Interviewer: How does an antibody grip a surface made mostly of loops, where exposed backbone and charges of both signs lie among hydrophobic side chains? That is the problem at this site on sulredoxin, from Methanomassiliicoccales.

The target sequence is: MVKTVVCLTSEVLPGSMRSVEVIGRSVLVVNVEGTFYAIDGICSHGLADLSRGKLEGHILQCPRHEARFDVRNGKVLSGPVAIEGRAWDLRTYPVFVEKGCLTVDV

The starting antibody Fv is: VH: QVQLVQSGAEVKKPGASVKVSCKAFGYTFTSYMLHWVRQAPGQGLEWVGWINGIYGRTNYAQKFQGRVTMTRDTSISTAYMELSRLRSDDTAVYYCARELGQYFGLDIWGQGTMVTVSS VL: DIQMTQSPSSVSASVGDRVTIACRASESVNLTLNWYQQRPGKAPQLLIYAANKLHSGVPSRFSGSGSGTDFTLTINSLQPEDFATYYCQQDFREPLTFGGGTKLEIK

Here is the predicted structure of the unmutated complex.
């Protein structure tokens, strides 16, 4: 596992998210009411960019087929809508905050 | 025999509208998204937009926003694309295509509908 | 929008040759890239999805590789029926965008 400083906390406002690349992985950093989480940045159903999805609280909806995930633990809450196939739980990554910097452990 | 069958060729004048149909066979229409892709003569492929089968939600490429409408009739497993205010550079073959159920990719294509816009 | 650039725009090769076609994205699309074959006068057909997954019924002489911005379609042991135009297409973000195509001509 590799700890990487990915951005400043000020760059990810509450209710927002930011895509970062860590050692060739797309990682999504999400701010849920001041708490930061990190998950895979790619939808597990169809590989769409989750940074373009809709975040409501801790629930992230994939922009393409509307699979829904809990960003706090990566769990699939519901699979894709109106299409065959399924989504799987997203990998999560430890996040650390020190002196205004976000570090993700991949 | 999974297939998509499109309506026949159309010849239109500038300023008119065209509505192309795409009927699905051999699969559950409401379980897949359909895309529309066009190809001008001698040119490459251009994405127009998609419609989901069950709810009829759509997303269009920005250049077509305001001129294209995609609809479907689930009772006859048919999707439609209507393009309005036609101009000569809308001349193209219009394809409907089904998206894969897992991952992306357009796995089943209609035969194409030639739309010719000429004065 | 993510621009897709294919090279070469055309290639001429003999039956039995190995042919590679390159596709470059203007921004990372991770693995979310498809390849299509279009024979003259026909609709496109899916060859490869998710960068390297072979679609059902596609001959194993076709393969895809790459991730991020640089992708390659390879045809091993070219056959007469492979005369066609090949398109890459990213599906990572809307609008979906295609490469300009690579016309493969058989000598």
């Amino acid at each position: 596992m590799v700890k990487t400083v990915v951005c400043l906390t000020s760059e990810v406002l509450p209710g927002s998210m930011r895509s970062v690349e860590v050692i060739g992985r797309s990682v999504l950093v999400v701010n849920v009411e001041g708490t930061f989480y990190a998950i895979d940045g790619i939808c597990s159903h169809g590989l769409a960019d989750l940074s373009r999805g809709k975040l409501e609280g801790h629930i992230l909806q994939c922009p393409r087929h509307e699979a829904r995930f809990d960003v706090r633990n990566g769990k699939v809450l519901s699979g894709p809508v109106a299409i065959e196939g399924r989504a799987w739980d997203l990998r999560t990554y430890p996040v650390f905050v020190e002196k205004g910097c976000l570090t993700v452990d991949v | 025999q999974v297939q998509l069958v499109q309506s026949g060729a159309e010849v239109k004048k500038p300023g008119a509208s065209v509505k192309v149909s795409c009927k699905a066979f051999g699969y559950t229409f409401t379980s897949y998204m359909l895309h529309w892709v066009r190809q001008a003569p001698g040119q490459g492929l251009e994405w127009v937009g998609w419609i989901n089968g069950i709810y009829g939600r759509t997303n269009y490429a920005q250049k077509f926003q305001g001129r294209v409408t995609m609809t479907r009739d689930t009772s006859i497993s048919t999707a439609y694309m209507e393009l309005s205010r036609l101009r000569s550079d809308d001349t193209a073959v219009y394809y409907c295509a089904r998206e894969l159920g897992q991952y992306f990719g357009l796995d089943i294509w209609g035969q194409g509908t030639m739309v010719t816009v000429s004065s | 929008d993510i621009q897709m650039t294919q090279s070469p725009s055309s290639v001429s090769a003999s039956v039995g040759d190995r042919v590679t076609i390159a596709c470059r994205a203007s921004e990372s699309v991770n693995l979310t890239l498809n390849w299509y074959q279009q024979r003259p006068g026909k609709a496109p057909q899916l060859l490869i999805y998710a960068a390297n997954k072979l679609h059902s019924g596609v001959p194993s002489r076709f393969s895809g590789s790459g991730s991020g911005t640089d992708f390659t379609l390879t045809i091993n042991s070219l056959q007469p029926e492979d005369f066609a135009t090949y398109y890459c297409q990213q599906d990572f973000r809307e609008p979906l965008t295609f490469g300009g195509g690579t016309k493969l001509e058989i000598k």

Designer: It has to cover the nonpolar patches while finding partners for the polar groups it buries. All structures and outcomes here are computational predictions, and none has been measured. Numbering runs sequentially along each chain, and each variant is compared with the parent, the best design so far.

Interviewer: What does heavy-chain F104Y do in CDR-H3?

Designer: Predicted affinity is lower. Phe104 lies against the target's Gly46, Ala48, Arg64 and His65, whereas the tyrosine variant cannot be placed reliably. There may be too little room for the added hydroxyl.

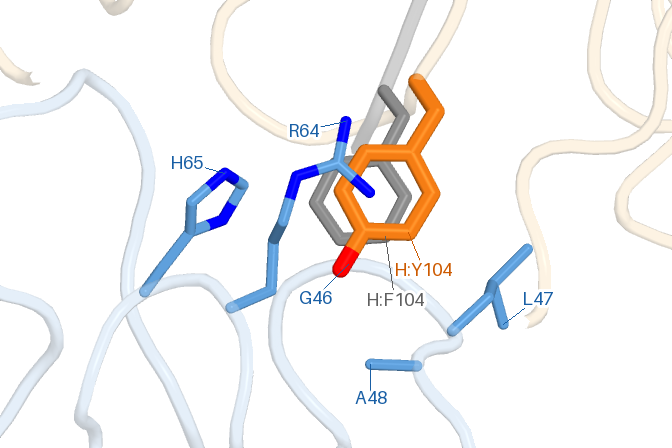
Heavy-chain F104Y, with the old side chain gray, the new one orange, and target Gly46, Leu47, Ala48, Arg64 and His65 blue. Only one of the repeated predictions is pictured each time, with dashes for its possible hydrogen bonds; the description keeps to bonds found in a majority of the models.

Interviewer: And next door, heavy-chain Y103N?

Designer: The calculation disfavors it. Tyr103 hydrogen-bonds to target His45, backbone to backbone, and rests on target Leu47. The variant has no dependable model, so I can only infer that a small amide replaces the ring's packing poorly.

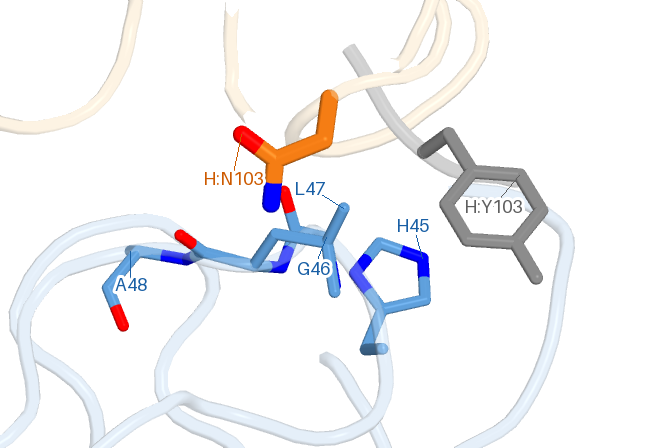
Heavy-chain Y103N, laid onto the parent's pose, with target His45, Gly46, Leu47 and Ala48.

Interviewer: How about light-chain R93Q, in CDR-L3?

Designer: It is about level by the score, so the parent stays. Arg93 forms a salt bridge with target Asp49 but sits near the positive target Arg52. Glutamine hydrogen-bonds to both, plausibly giving up an attraction and a repulsion together.

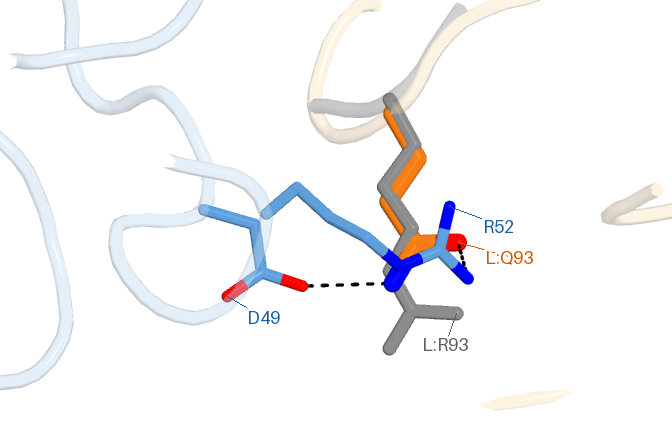
Light-chain R93Q beside target Asp49 and Arg52.

Interviewer: What happens with heavy-chain Q102D, in CDR-H3?

Designer: That variant is inferior by the score. Gln102 hydrogen-bonds to the backbone of target His45 and Arg86 and touches target Gly85 and Trp88. Aspartate is shorter and cannot donate a side-chain hydrogen bond, a possible cause, though its binding geometry is uncertain.

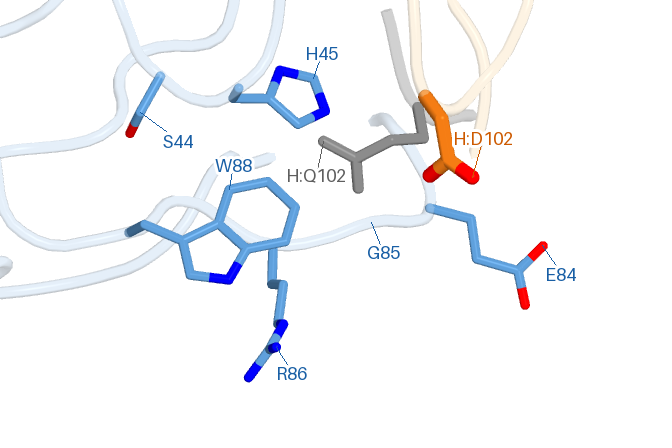
Heavy-chain Q102D among target His45, Gly85, Arg86 and Trp88.

Interviewer: And heavy-chain F104T?

Designer: Predicted affinity is higher, and this becomes the parent. Of phenylalanine's target contacts, threonine keeps only Gly46. Elsewhere, heavy-chain Tyr32 gains a hydrogen bond to target Glu84, while heavy-chain Gln102 leaves target Gly85. Taken with the tyrosine result, this suggests a cramped position where a smaller residue lets the surrounding loops settle.

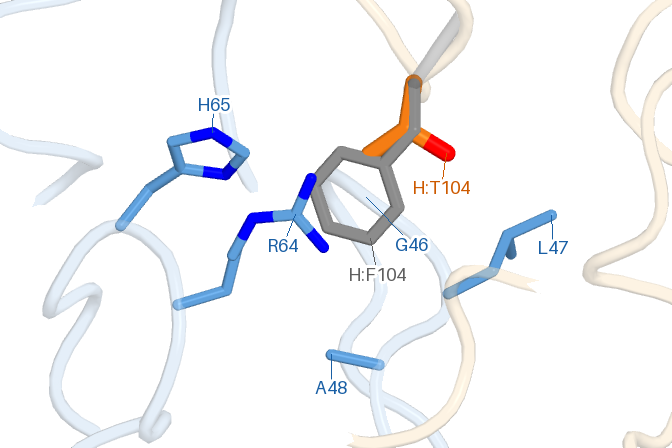
Heavy-chain F104T with target Gly46, Ala48, Arg64 and His65.

Interviewer: What about light-chain N30F, in CDR-L1?

Designer: It is strongly favored by the calculation and is carried forward. Asparagine reaches only target Ile42, while phenylalanine also covers the target's Glu21, Gly24, Arg25 and Ser26. Heavy-chain Met33 and Trp50 also come against target Arg64. The ring probably helps by burying a broad patch, since even charged residues offer carbon stems to lie against.

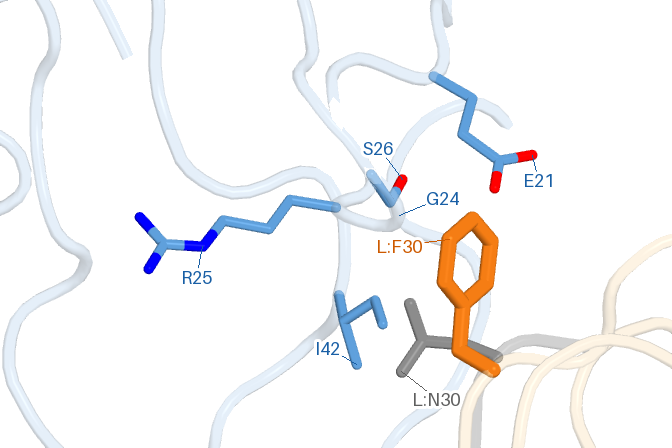
Light-chain N30F with target Glu21, Gly24, Arg25, Ser26 and Ile42.

Interviewer: How does light-chain F92N fare in CDR-L3?

Designer: Predicted affinity is far lower. Phe92 contacts the target's Ile42, Ala48 and Asp49, and pairs its backbone with that of Asp49. No trustworthy arrangement emerges with asparagine. It could make the same backbone bond in principle, so the missing ring is the likelier cause.

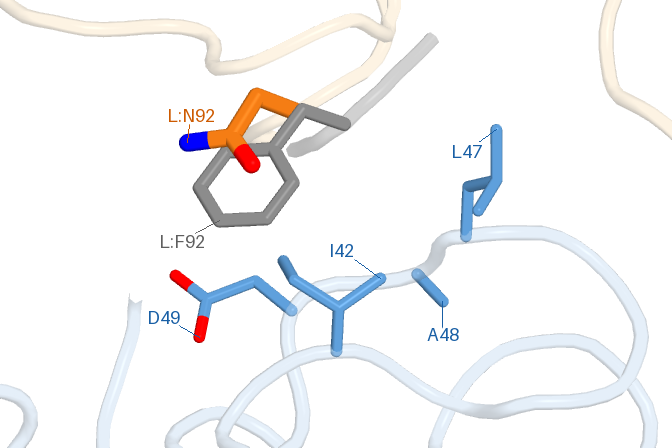
Light-chain F92N near target Ile42, Leu47, Ala48 and Asp49.

Interviewer: Back in CDR-H3, what of heavy-chain Q102L?

Designer: It is far inferior by the score. Glutamine's hydrogen bonds to the target backbone disappear, and leucine only grazes target His45 and Glu84. Heavy-chain Tyr103 loses its backbone bond to His45, and heavy-chain Ser31 its contact with Glu84. A nonpolar side chain seems to leave this stretch of backbone without a partner.

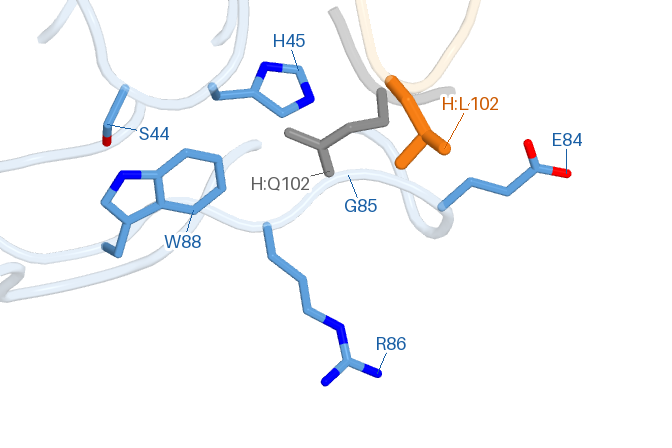
Heavy-chain Q102L with target His45, Glu84, Arg86 and Trp88.

Interviewer: And light-chain T32A, in CDR-L1?

Designer: The calculation favors it, so it joins the parent. Threonine lies against target Leu47 and hydrogen-bonds to its backbone, while alanine hardly reaches it. Packing also goes between heavy-chain Ser31 and target Glu84, and between light-chain Phe92 and target Ile42. These losses do not explain the improvement.

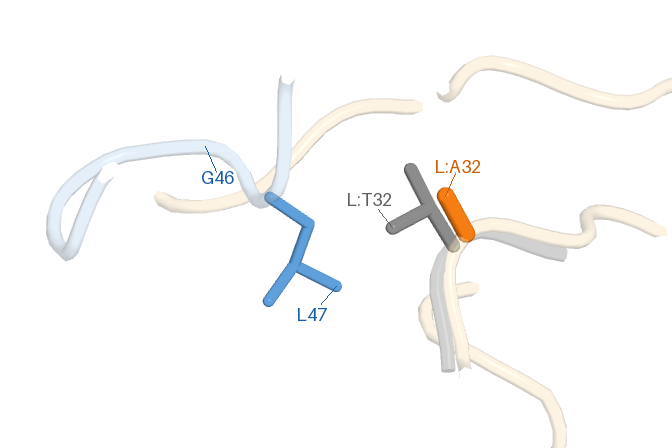
Light-chain T32A beside target Gly46 and Leu47.

Interviewer: What does light-chain F30T give?

Designer: A much lower predicted affinity. Threonine keeps target Ile42 but gives up the ring's contacts with target Glu21, Arg25 and Ser26. Light-chain Phe92 regains Ile42, which apparently cannot make up for uncovering those strand residues.

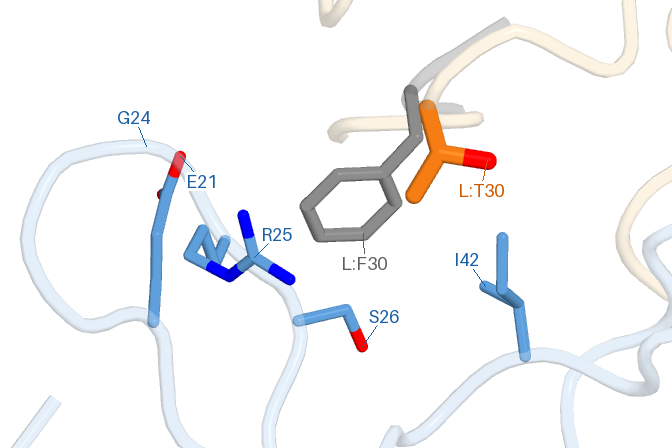
Light-chain F30T with target Glu21, Arg25, Ser26 and Ile42.

Interviewer: And the adjacent mutation, light-chain L31G?

Designer: Predicted affinity is essentially unchanged, and leucine stays. Either residue merely brushes target Leu47, so this side chain seems to contribute little. The salt bridge from light-chain Asp91 to target Arg64 is lost without evident cost.

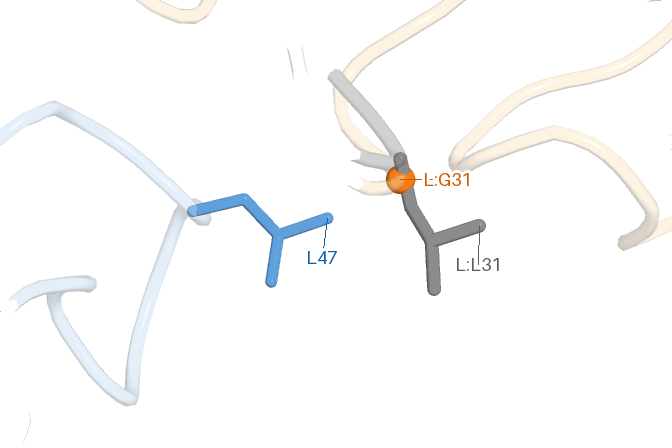
Light-chain L31G near target Leu47.

Interviewer: How does heavy-chain Q102R compare?

Designer: It roughly ties by the score, so glutamine remains. Arginine keeps the hydrogen bond to target His45's backbone and leans on that residue, but lets go of target Arg86 and Trp88.

Nearby contacts reshuffle. Heavy-chain Thr104 and the light-chain Phe92 backbone gain hydrogen bonds to target Arg64, and light-chain Ala32 settles on target Leu47. Heavy-chain Glu99 loses its salt bridge to Arg64, and heavy-chain Gly101 and Tyr103 their backbone bonds to His45. The gains and losses may cancel.

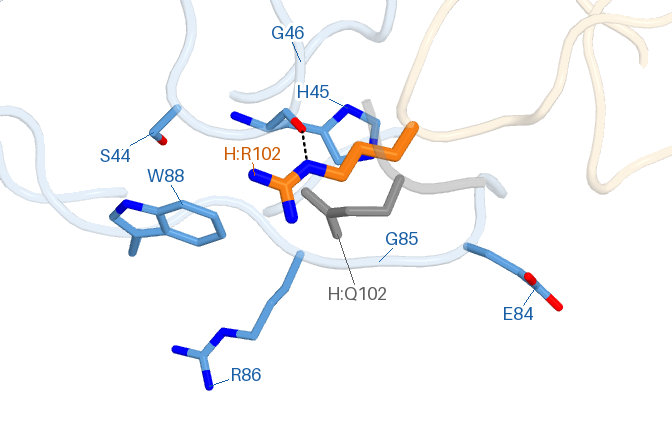
Heavy-chain Q102R among target His45, Gly46, Arg86 and Trp88.

Interviewer: What about light-chain F30L?

Designer: The calculation strongly disfavors it. Like threonine, leucine retains only Ile42 of phenylalanine's target contacts, and light-chain Glu94 loses its salt bridge to target Arg64. Hydrophobicity alone appears insufficient without the ring's reach and flat face.

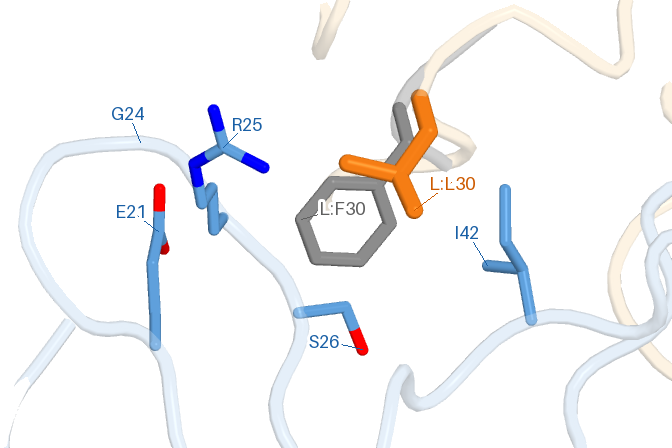
Light-chain F30L with target Glu21, Arg25, Ser26 and Ile42.

Interviewer: And heavy-chain E99H, in CDR-H3?

Designer: Predicted affinity is far lower. Glu99 forms a salt bridge with target Arg64, and both touches and hydrogen-bonds to target His65. The variant's placement is too uncertain to read, but mostly neutral histidine is presumably a poor substitute for a carboxylate beside arginine.

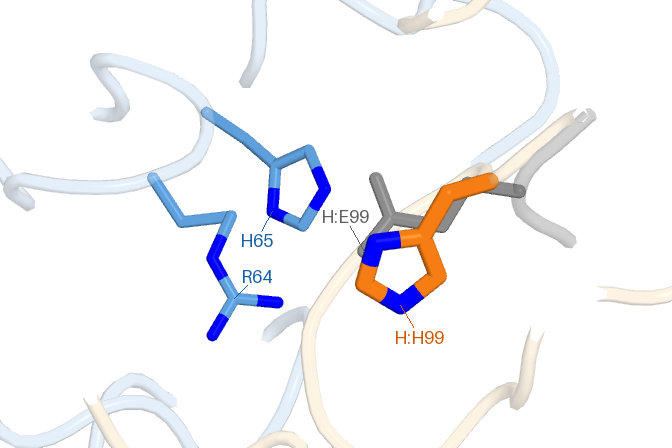
Heavy-chain E99H, laid onto the parent's pose, with target Arg64 and His65.

Interviewer: What follows from light-chain R93D?

Designer: It is markedly inferior by the score. Charge reversal trades the salt bridge with target Asp49 for one with target Arg52, and puts like charges together at Asp49 instead. Light-chain Phe92 also regains target Ile42. Since neutral glutamine is tolerated in an earlier parent, repulsion from Asp49 is a likelier cause than the lost bridge.

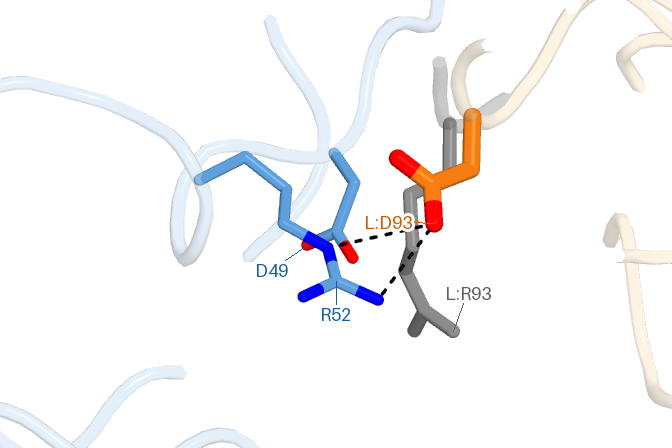
Light-chain R93D beside target Asp49 and Arg52.

Interviewer: How about heavy-chain Q102E?

Designer: It is disfavored by the calculation. Glutamate has nearly glutamine's shape, yet loses the backbone bonds to target His45 and Arg86 and the contact with target Trp88, only skimming His45. Heavy-chain Tyr103 loses its His45 bond, and heavy-chain Glu99 and light-chain Asp91 their salt bridges to target Arg64. This points to the amide's ability to donate hydrogen bonds.

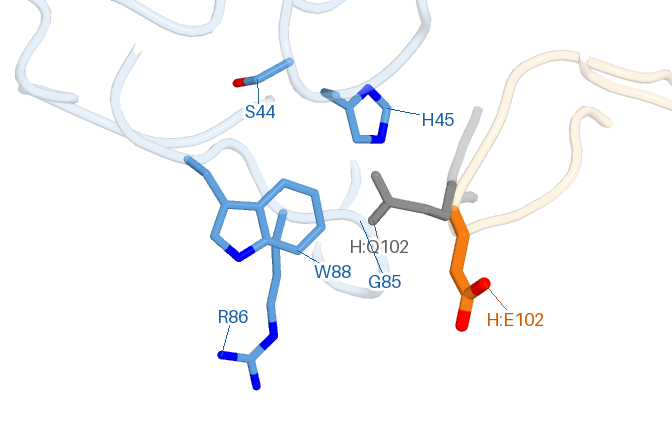
Heavy-chain Q102E with target His45, Gly85, Arg86 and Trp88.

Interviewer: What does heavy-chain Q102L do now that the parent carries light-chain T32A?

Designer: Predicted affinity is again far lower. Leucine replaces glutamine's hydrogen bonds with glancing contacts at target His45, Gly46 and Gly85. Heavy-chain Tyr103 loses its His45 bond, and light-chain Asp91 its bridge to target Arg64. The apparent need for a donor holds in both backgrounds.

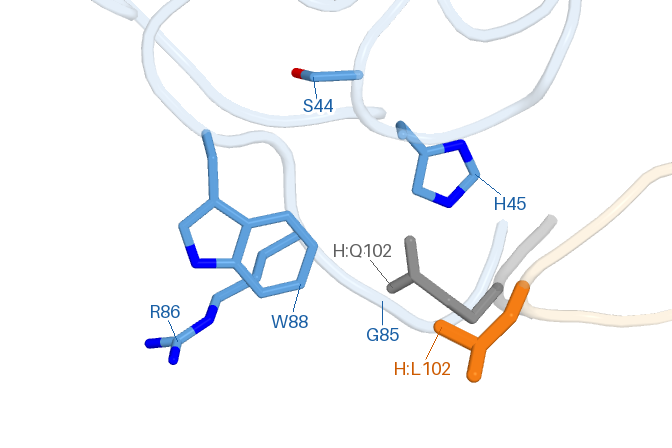
Heavy-chain Q102L among target Ser44, His45, Gly85, Arg86 and Trp88.

Interviewer: And light-chain F92Y?

Designer: The calculation has no clear preference, so phenylalanine stays. Tyrosine preserves the packing against target Ala48 and Asp49 and the backbone pairing. It adds contact with target Ile42 and another hydrogen bond to Asp49, whose benefit may be offset by stripping water from the hydroxyl.

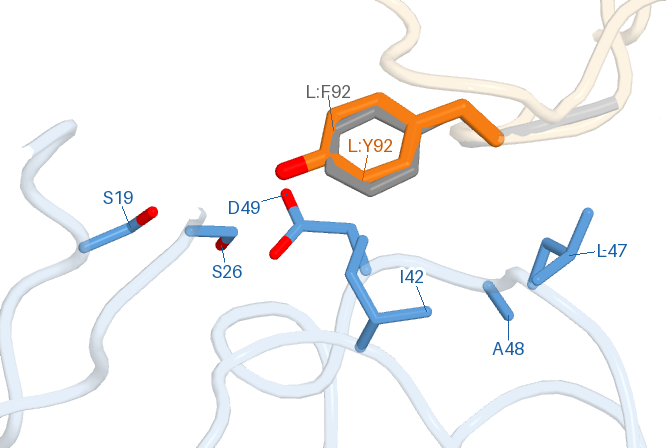
Light-chain F92Y with target Ile42, Leu47, Ala48 and Asp49.

Interviewer: Which design comes out best overall?

Designer: The one carrying heavy-chain F104T and light-chain N30F+T32A. Its predicted affinity is far higher than the starting design's, and its interface is modelled with confidence.

Its sequence is: VH: QVQLVQSGAEVKKPGASVKVSCKAFGYTFTSYMLHWVRQAPGQGLEWVGWINGIYGRTNYAQKFQGRVTMTRDTSISTAYMELSRLRSDDTAVYYCARELGQYTGLDIWGQGTMVTVSS VL: DIQMTQSPSSVSASVGDRVTIACRASESVFLALNWYQQRPGKAPQLLIYAANKLHSGVPSRFSGSGSGTDFTLTINSLQPEDFATYYCQQDFREPLTFGGGTKLEIK

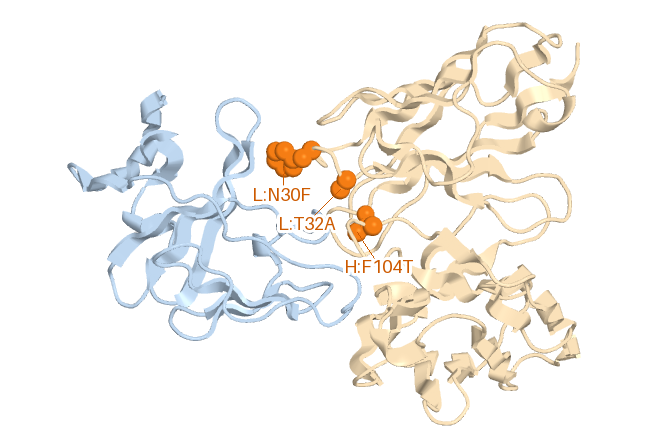
The whole final complex, with the target pale blue, the binder pale orange, and side chains that differ from the start as orange spheres.

Interviewer: So what does this target want from a binder?

Designer: The predictions favor aromatic rings on the light chain: phenylalanine at 30, spanning target Glu21, Arg25, Ser26 and Ile42, and phenylalanine or tyrosine at 92, over target Ala48 and Asp49. In the heavy chain they favor Tyr103 against target Leu47, and a hydrogen-bond donor at 102, glutamine or arginine, for the backbone of target His45. Heavy-chain Glu99 suits target Arg64 and His65, with light-chain Asp91 and Glu94 also meeting that arginine. Small residues are preferred at heavy-chain 104 and light-chain 32, threonine and alanine respectively, even though they touch less of the target.

The predictions argue against tyrosine at heavy-chain 104, histidine at heavy-chain 99, and leucine or an acid at heavy-chain 102. They accept arginine or glutamine at light-chain 93 but disfavor aspartate there, next to target Asp49. They also disfavor trading the rings at light-chain 30 and 92 or heavy-chain 103 for smaller side chains.